The target is a cytochrome c from Xanthomonadaceae: MPPVRALLMPASLLFLAACQPAGPRAVASLPPASTSATGGDLLARGEYLVRIAGCNDCHTPGYAESGGKVDKAGWLVGSPMGFHGPWGTTYASNLRLRMQQLTEAQWLEYSANLRTRPIMPDFAVRDMSEEDRRAIYRFVHALGAAGQPAPEALPPGRTPPPPYFGMVLPAPPSPPAAAQ

The starting binder is an antibody Fv: VH: EVQLVESGAEVKKPGASVKVSCKASGYTFTFPFMHWVRQAPGQRLEWMGWIVEDEFSKKYSQKFQDRVTITRDTSASTAYMELSSLRSEDTAIYYCARDTVSGSKRRKKPKKLIITYWGQGTLVTVSS VL: QSALTQPASVSGSPGQSITISCTGTSSEIGGNNSVSWFQQHPGKAPKLMLYDVSKRPSGVSSRFSGSKSGNTASLTISGLQAEDEADYYCSSFANALNLVFGGGTKLTVL

The two are predicted to dock like this:
Amino acid sequence: MPPVRALLMPASLLFLAACQPAGPRAVASLPPASTSATGGDLLARGEYLVRIAGCNDCHTPGYAESGGKVDKAGWLVGSPMGFHGPWGTTYASNLRLRMQQLTEAQWLEYSANLRTRPIMPDFAVRDMSEEDRRAIYRFVHALGAAGQPAPEALPPGRTPPPPYFGMVLPAPPSPPAAAQ
Amino acid sequence: EVQLVESGAEVKKPGASVKVSCKASGYTFTFPFMHWVRQAPGQRLEWMGWIVEDEFSKKYSQKFQDRVTITRDTSASTAYMELSSLRSEDTAIYYCARDTVSGSKRRKKPKKLIITYWGQGTLVTVSS
Amino acid sequence: QSALTQPASVSGSPGQSITISCTGTSSEIGGNNSVSWFQQHPGKAPKLMLYDVSKRPSGVSSRFSGSKSGNTASLTISGLQAEDEADYYCSSFANALNLVFGGGTKLTVL
């Protein structure tokens, strides 16, 4: 039999928390880590996310080839490098222009529902928190507009103009004989 | 010059589905949303949803989200709107509309997305 | 989905000017410049007349002008002509990427 009734230990611990009949503070007072962040904090977070999420690897011409040594003025302007495979040909879009065409609220809605063709990992964008997607927007928007739109994607079966990466995939399984 | 050409008129019975197509040509240089908007006889314009033209990103209006499916066939430059479980109240003209500012020369400061191009409309009649 | 408020009808005589109002919330109109106006003649698709509150696309007459004050956008048509008789709709492309239309205004040219 716990004598002290750990007694009132609930009461004692809750003493700091206080409002037991409505237990209001324990949860409601925890601010979201990033909601109160200043604009500067979000800009720094956005730059960090762009660097580590690999956005520059495809959206910034010359970034991978230089080992990441492209000036920010040239970041995220999209690329004429095609990614060709069974999905057709896709190009990394110019995010500098796209972020200027969308408000922050529109970007948050668009990015939460992003669906693309390979190679863009749209699932990674959807898995980011709203605050991280906000941080990316603020950083890229603050860079301002630059460059030209990337080429329009091509449908399957059309050979893209150079330059492009050709993705050679294993042949699909043979269809059932009735389907041939 | 951008053109949007929709499929022909449809007559359907209650409970059926209809699939309207919208073929785009003459692209302008933008990040386009393709919208679907309907108008019942004598009624206001009513937004149904959008799809991003070179993606599969989409959004439906709350009113239609349980019955509408918007898709894209990239090989044919064609968007589709399918409305299921048709009712007589679904008798309307269905428009596709593309979001962009045509002919702008001010590329230095990109403009917000604005519905600029409309298809000719597809009449769907739902009657028993 | 909310609707923007427009008068049901307006009328004017040839040569006069008229104004059609479009009222919404601050997120729809007051704080949002993604406001457009469409003209629709019977049996025709809507035609864009103004965007970004007051900008005219190529090919739209300078008789059509737009403005915004508070939560109300306005379309003004000067020098009314018989061909201006049509339905007019305002729209807002709201922050959550919802497209919202007004109820429409029938313009009669007497």
């Amino acid at each position: 039999m716990p004598p002290v009734r750990a007694l009132l230990m609930p009461a004692s611990l809750l003493f700091l928390a206080a409002c037991q009949p409505a237990g209001p503070r324990a949860v409601a007072s925890l601010p979201p880590a990033s909601t109160s962040a200043t604009g500067g904090d979000l800009l720094a977070r956005g730059e960090y996310l762009v660097r580590i999420a690999g956005c520059n690897d495809c959206h910034t011409p010359g970034y991978a080839e230089s080992g990441g040594k492209v000036d920010k003025a040239g970041w995220l302007v999209g690329s004429p490098m095609g990614f060709h495979g069974p999905w057709g040909t896709t190009y990394a879009s110019n995010l500098r222009l796209r972020m200027q065409q969308l408000t922050e609220a529109q970007w948050l809605e668009y990015s939460a529902n992003l669906r693309t063709r390979p190679i863009m990992p749209d699932f990674a964008v959807r898995d980011m928190s709203e605050e991280d997607r906000r941080a990316i927007y603020r950083f890229v928007h603050a860079l301002g507009a630059a460059g030209q739109p990337a080429p329009e994607a091509l449908p399957p079966g059309r050979t893209p103009p150079p330059p492009y990466f050709g993705m050679v995939l294993p042949a699909p399984p043979s269809p059932p004989a009735a389907a041939q | 010059e951008v053109q949007l050409v929709e499929s022909g008129a449809e007559v359907k019975k209650p409970g059926a589905s209809v699939k309207v197509s919208c073929k785009a040509s003459g692209y302008t240089f933008t990040f386009p949303f393709m919208h679907w908007v309907r108008q019942a006889p004598g009624q206001r314009l009513e937004w149904m949803g959008w799809i991003v033209e070179d993606e599969f990103s989409k959004k439906y209006s709350q009113k239609f989200q349980d019955r509408v499916t918007i898709t894209r066939d990239t090989s044919a430059s064609t968007a589709y709107m399918e409305l299921s479980s048709l009712r007589s109240e679904d008798t309307a003209i269905y428009y596709c509309a593309r979001d962009t500012v045509s002919g702008s020369k001010r590329r230095k400061k990109p403009k917000k997305l604005i519905i600029t191009y409309w298809g000719q409309g597809t009449l769907v009649t739902v009657s028993s | 989905q909310s609707a923007l408020t427009q008068p049901a009808s307006v009328s004017g005589s040839p040569g006069q000017s008229i104004t059609i109002s479009c009222t919404g919330t601050s997120s729809e109109i007051g704080g949002n410049n993604s406001v457009s106006w469409f003209q629709q003649h019977p049996g025709k698709a809507p035609k864009l007349m103004l965007y970004d509150v007051s900008k005219r696309p190529s090919g739209v007459s300078s008789r059509f002008s737009g403005s915004k004050s508070g939560n109300t956008a306005s379309l003004t048509i000067s020098g009314l002509q018989a061909e201006d008789e049509a339905d007019y709709y305002c729209s807002s492309f709201a922050n959550a990427l919802n497209l919202v239309f007004g109820g429409g205004t029938k313009l009669t040219v007497l």

The site combines helical target residues, including R98, Q101, Q106, E109 and Y110, with loop residues such as L102 and R115 to R117. The binder reaches it through all three heavy-chain CDRs and CDR-L3, and numbering is sequential along each chain. Every structure and binding outcome here is computed rather than measured. Each design is compared with the working design, the best one so far.

Is heavy-chain V52D expected to keep, gain or lose binding?

Result: It is likely to lose a great deal. V52, in CDR-H2, just grazes target Y110, and with aspartate no reliable pose emerges. A charge may be costly to shelter beside that aromatic ring.

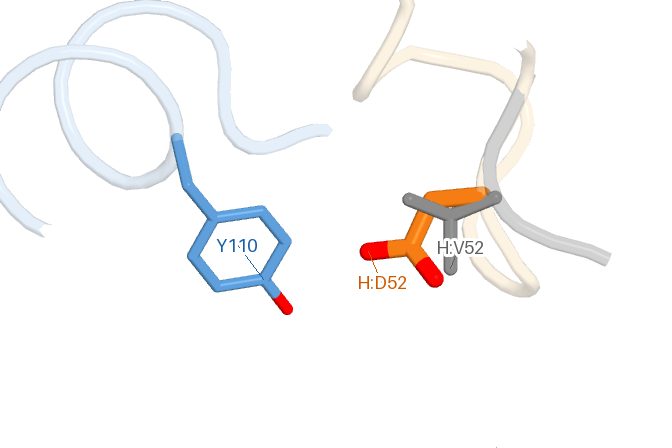
Heavy-chain V52D laid onto the earlier pose by target Y110, with the old side chain gray, the new one orange and the target blue. Dashes in these pictures mark polar contacts in a single prediction; the discussion ignores those that don't recur across predictions.

Does heavy-chain G103S/K111R weaken or strengthen the association?

Result: Neither, by prediction, so the working design stands. In CDR-H3, position 103 has no lasting target contact as glycine or serine, and 111 only brushes target Q101 as lysine or arginine. Mild substitutions at the periphery seem to matter little.

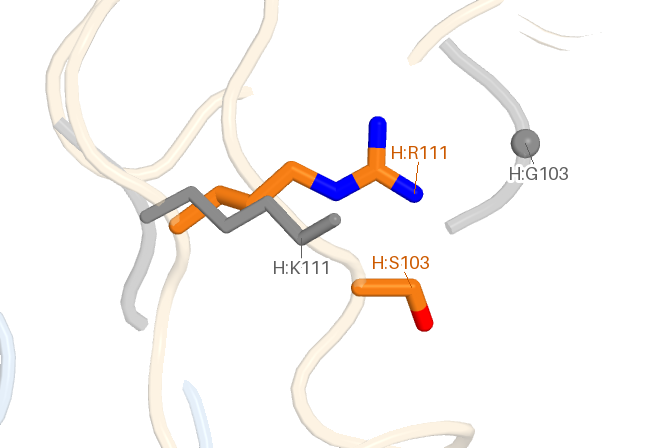
Heavy-chain G103S/K111R, with no target residue near enough to draw.

Would heavy-chain S57I/K112R outcompete the working design?

Result: No, it is predicted to lose badly. S57, in CDR-H2, hydrogen-bonds to the backbone of target R115 through both its backbone and its side chain, while K112 skims target Q101 and T103. The variant has no dependable pose. Losing the serine hydroxyl is a plausible cause, but the two substitutions cannot be separated.

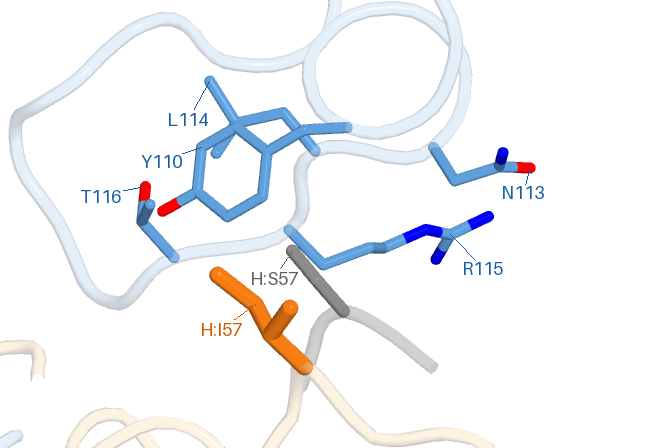
Heavy-chain S57I with target Y110 and N113 to T116.

Would light-chain L97Y make the binder better?

Result: Probably not; it looks far worse. L97, in CDR-L3, rests against target Q106, E109 and Y110. With tyrosine the complex cannot be placed with confidence, perhaps because a rigid ring fits poorly against this helix.

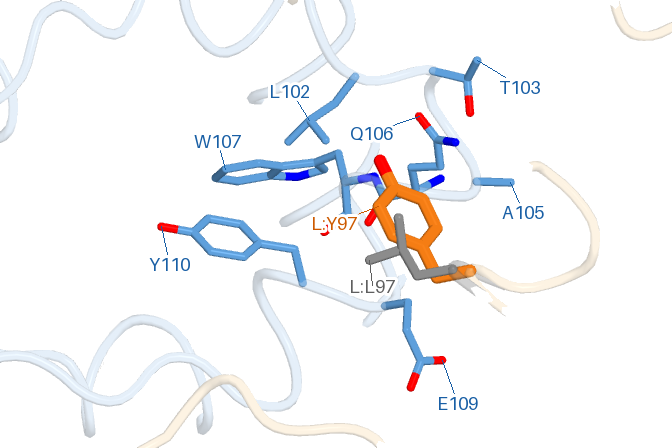
Light-chain L97Y laid onto the earlier pose, near target Q106, E109 and Y110.

What is the call on heavy-chain L113W: keep, cut or indifferent?

Result: Cut; predicted binding falls sharply. L113, in CDR-H3, lightly touches target Q101 and L102, and tryptophan leaves no convincing pose. Even a light contact may depend on the side chain's shape.

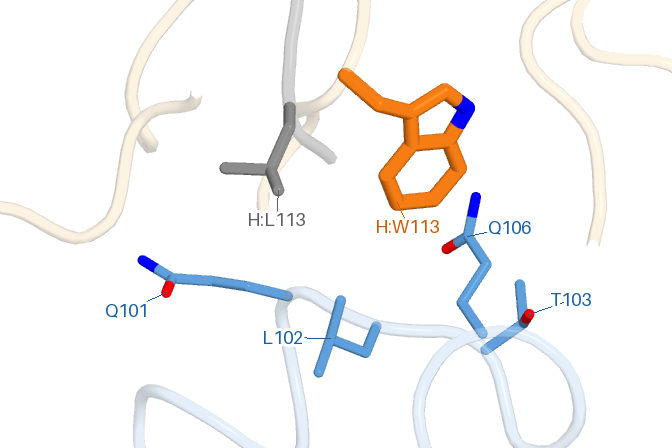
Heavy-chain L113W with target Q101, L102, T103 and Q106.

Should we expect heavy-chain P32G/K108G to keep, gain or lose binding?

Result: It is likely to gain greatly, and it becomes the working design. Position 32, in CDR-H1, has no stable target contact before or after. In CDR-H3, K108 only grazes target A145, whereas G108 forms a backbone-to-backbone hydrogen bond with target G147. Heavy-chain K111 gains a backbone hydrogen bond to Q101 and heavy-chain T28 meets E152, while heavy-chain F29 leaves P149. Glycine's flexibility may let the loops settle closer, though neither substitution can claim the credit alone.

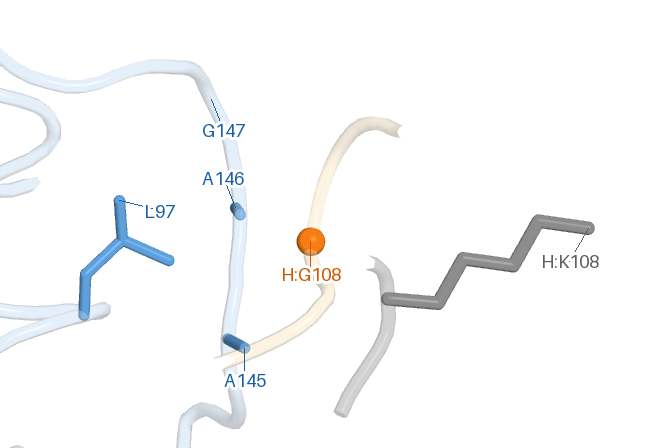
Heavy-chain K108G with target L97 and A145 to G147.

Does heavy-chain V52S/L113Y strengthen the association or weaken it?

Result: It weakens it severely in the prediction. In the working design, V52 now sits against target Y110 and L113 against target Q101; the variant finds no reliable pose. Both positions may prefer their aliphatic side chains, but either substitution could be responsible.

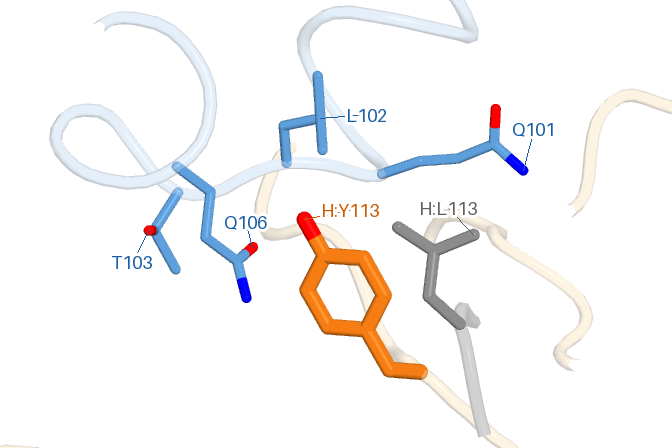
Heavy-chain L113Y laid onto the earlier pose, near target Q101, L102, T103 and Q106.

Would heavy-chain D54Y beat the working design to the target?

Result: No, it would plausibly lose by a wide margin. D54, in CDR-H2, forms a salt bridge with target R98. Tyrosine instead lies against target R117 and makes a backbone hydrogen bond with it, while heavy-chain F56 loses its own contact with R117. The new contacts apparently cannot repay those losses.

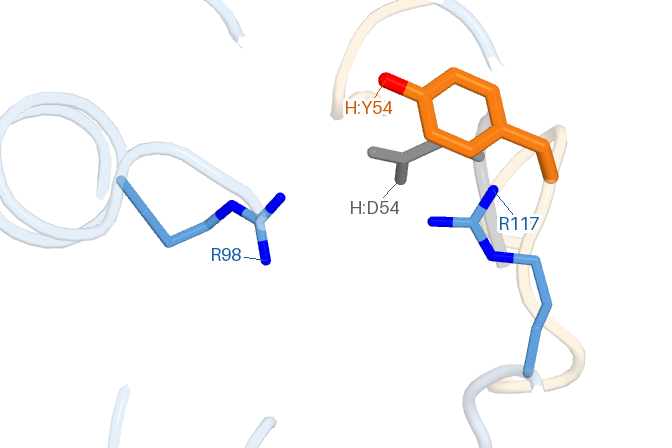
Heavy-chain D54Y with target R98 and R117.

Would heavy-chain F31Y improve the binder?

Result: Probably not; it looks worse. F31, in CDR-H1, nestles against target R98, L102 and Y110. With tyrosine the pose shifts: the residue touches S93, N94, L97, R98 and P149, and hydrogen-bonds with N94, A150, R98 and Q101. It leaves L102 and Y110, however, and heavy-chain K111 loses its bond to Q101. More contacts need not help if the hydrophobic ones are given up.

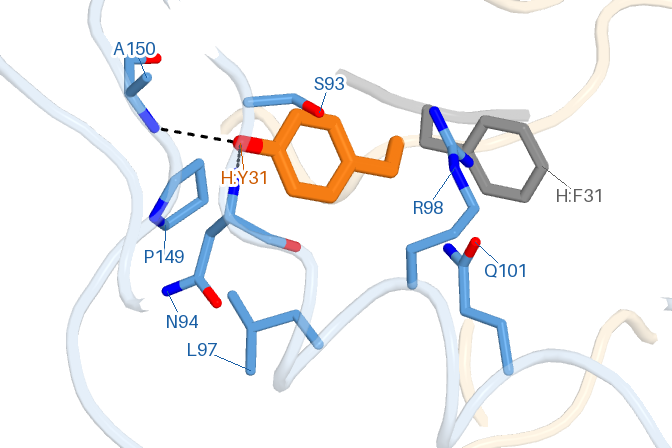
Heavy-chain F31Y with target residues including N94, R98, Q101 and A150.

Keep, cut or indifferent for heavy-chain E55L?

Result: Cut; modelled binding worsens. E55, in CDR-H2, makes a salt bridge with target R98 and a hydrogen bond to Y110, and lies against Y110 and T116. Leucine retains that packing and adds R117, but can form neither polar bond. The carboxylate seems to be what counts.

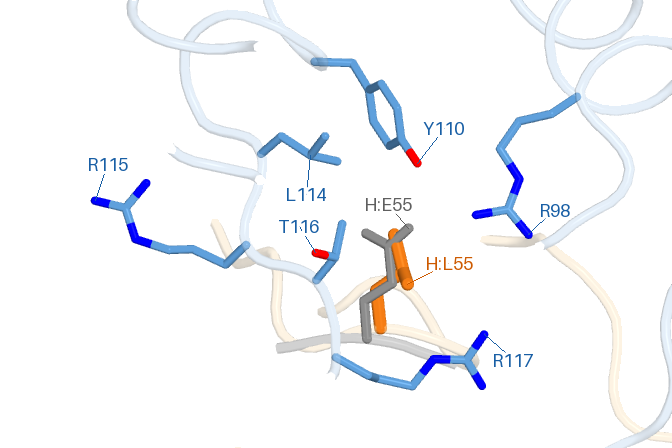
Heavy-chain E55L with target R98, Y110 and L114 to R117.

Is heavy-chain S57W likely to hold, gain or lose binding?

Result: It is likely to lose heavily. Tryptophan leans on target Y110 but gives up the serine's hydrogen bonds to R115. Heavy-chain F56 also loses its backbone bond to R115, while heavy-chain E55 and T28 stop packing on Y110 and E152, respectively. This single substitution suggests that the backbone pairing depends on what occupies position 57.

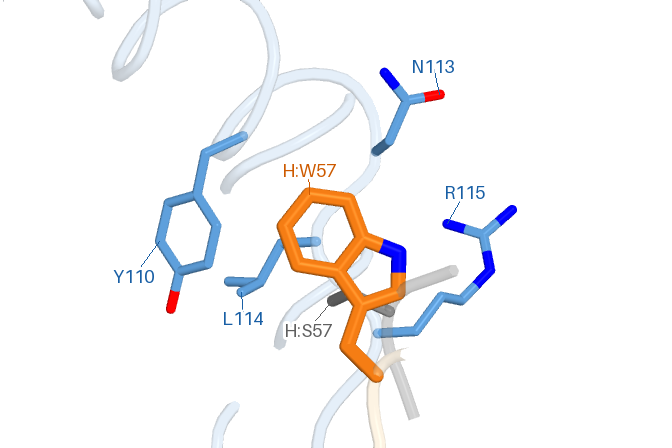
Heavy-chain S57W with target Y110, N113, L114 and R115.

Does heavy-chain F31N loosen or tighten the association?

Result: It is predicted to loosen it. Asparagine still touches target R98 and makes a backbone hydrogen bond with it, but misses L102 and Y110. Heavy-chain D54 loses its salt bridge to R98, and heavy-chain F29 leaves E152. As with tyrosine, polar bonding seems a poor exchange for phenylalanine's packing.

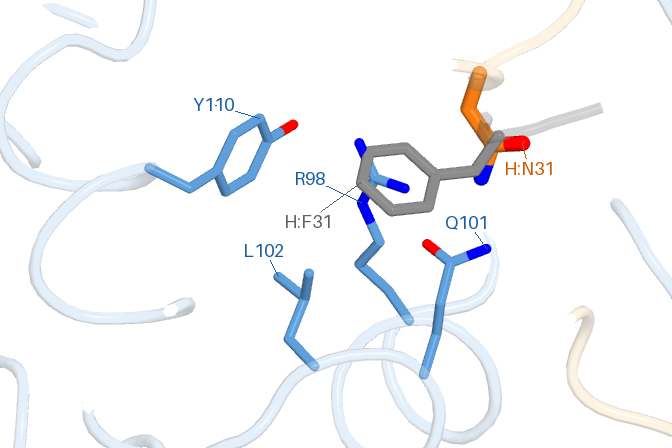
Heavy-chain F31N with target R98, Q101, L102 and Y110.

Would heavy-chain S57A/L113S outcompete the working design?

Result: No, it is expected to fall far behind. Alanine lacks the hydroxyl that bonds to target R115, and serine offers less surface than leucine to target Q101. No trustworthy pose appears, and the blame cannot be divided.

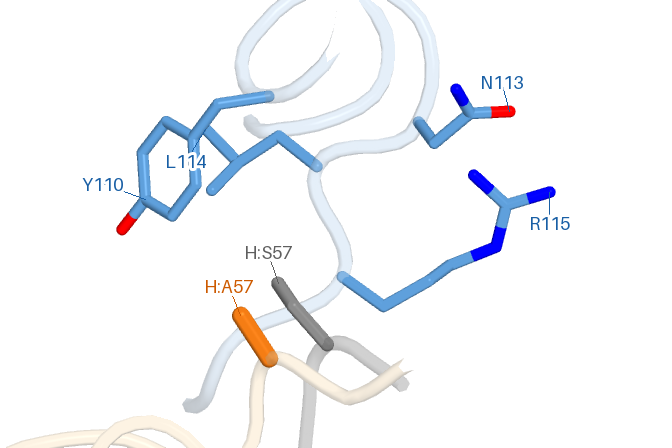
Heavy-chain S57A with target Y110, N113, L114 and R115.

Would heavy-chain F31V with light-chain S34D make a better binder?

Result: Probably not; it looks much worse. In CDR-L1, D34 turns a glancing contact with target Q106 into a hydrogen bond. V31 touches target R98 and P149 but, like the other replacements there, abandons L102 and Y110. The pose shifts, and the heavy chain loses the F56 bond to R115 and the packing of E55 on Y110 and T28 on E152. The effect of S34D alone is unknown.

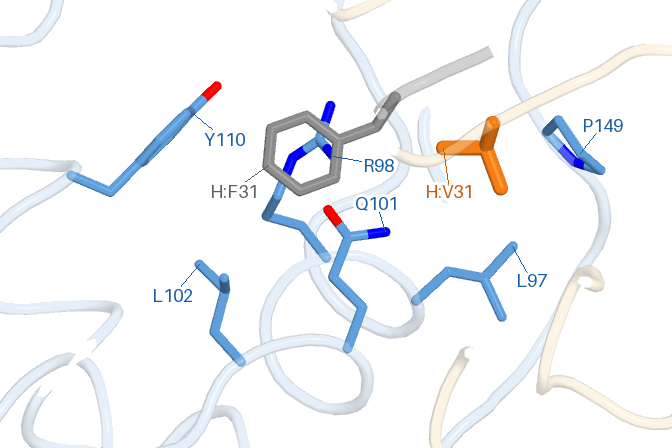
Heavy-chain F31V with target residues including R98, L102, Y110 and P149.

What is the call on light-chain L97K: keep, cut or indifferent?

Result: Keep; predicted binding improves, making this the working design. Leucine's contacts with target Q106, E109 and Y110 vanish, and lysine makes no lasting ones, not even with acidic E109. Instead the pose shifts, bringing heavy-chain F33 onto Q106 and Y110, and heavy-chain W50 onto E109. Heavy-chain T28 and F29 leave E152, and the D54 salt bridge to R98 is lost. Perhaps flexible lysine can move aside for those rings where tyrosine cannot.

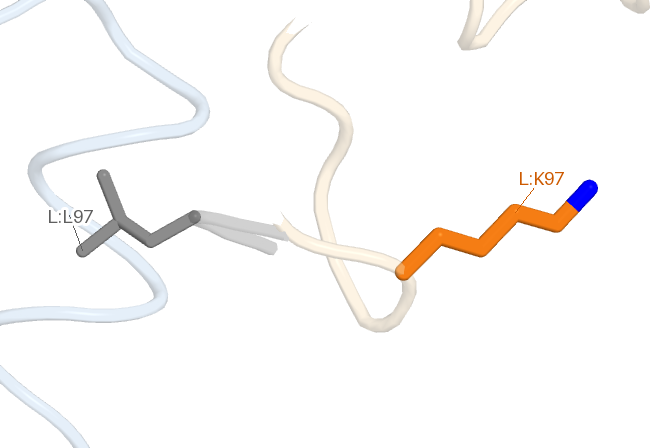
Light-chain L97K, with the old binder laid onto the new pose and no target residue near enough to draw.

The best design overall carries heavy-chain P32G/K108G and light-chain L97K, and is predicted to bind far better than the start: VH: EVQLVESGAEVKKPGASVKVSCKASGYTFTFGFMHWVRQAPGQRLEWMGWIVEDEFSKKYSQKFQDRVTITRDTSASTAYMELSSLRSEDTAIYYCARDTVSGSKRRGKPKKLIITYWGQGTLVTVSS VL: QSALTQPASVSGSPGQSITISCTGTSSEIGGNNSVSWFQQHPGKAPKLMLYDVSKRPSGVSSRFSGSKSGNTASLTISGLQAEDEADYYCSSFANAKNLVFGGGTKLTVL

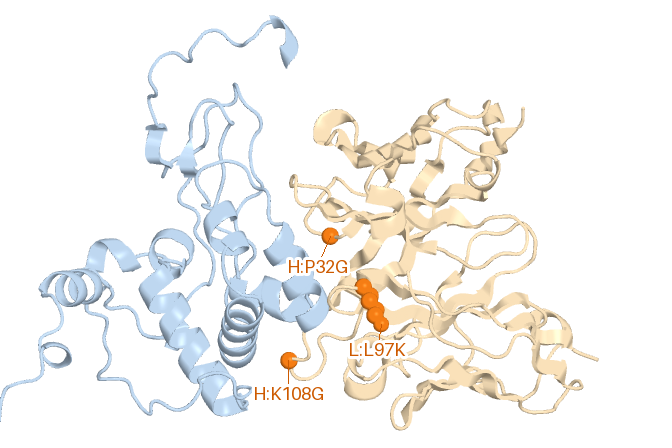
The final complex, with the target pale blue, the binder pale orange and the changed side chains as orange spheres.

What does this target want from a binder? The predictions favor hydrophobic cover around target Y110, supplied by heavy-chain F31, F33, W50 and V52. They favor an acid at heavy-chain 55 for R98, serine at heavy-chain 57 to pair with the R115 backbone, and leucine at heavy-chain 113 beside Q101. Aspartate is preferred over tyrosine at heavy-chain 54, although its salt bridge is absent from the final pose. Light-chain F93, N95, A96 and N98 complete the interface along the helix from A105 to E109.

Flexibility also appears to help, with the glycines at heavy-chain 32 and 108 taken together and lysine at light-chain 97. The predictions argue against large rings at heavy-chain 57 and 113 or light-chain 97, a negative charge at heavy-chain 52, and trading phenylalanine's packing at heavy-chain 31 for extra hydrogen bonds.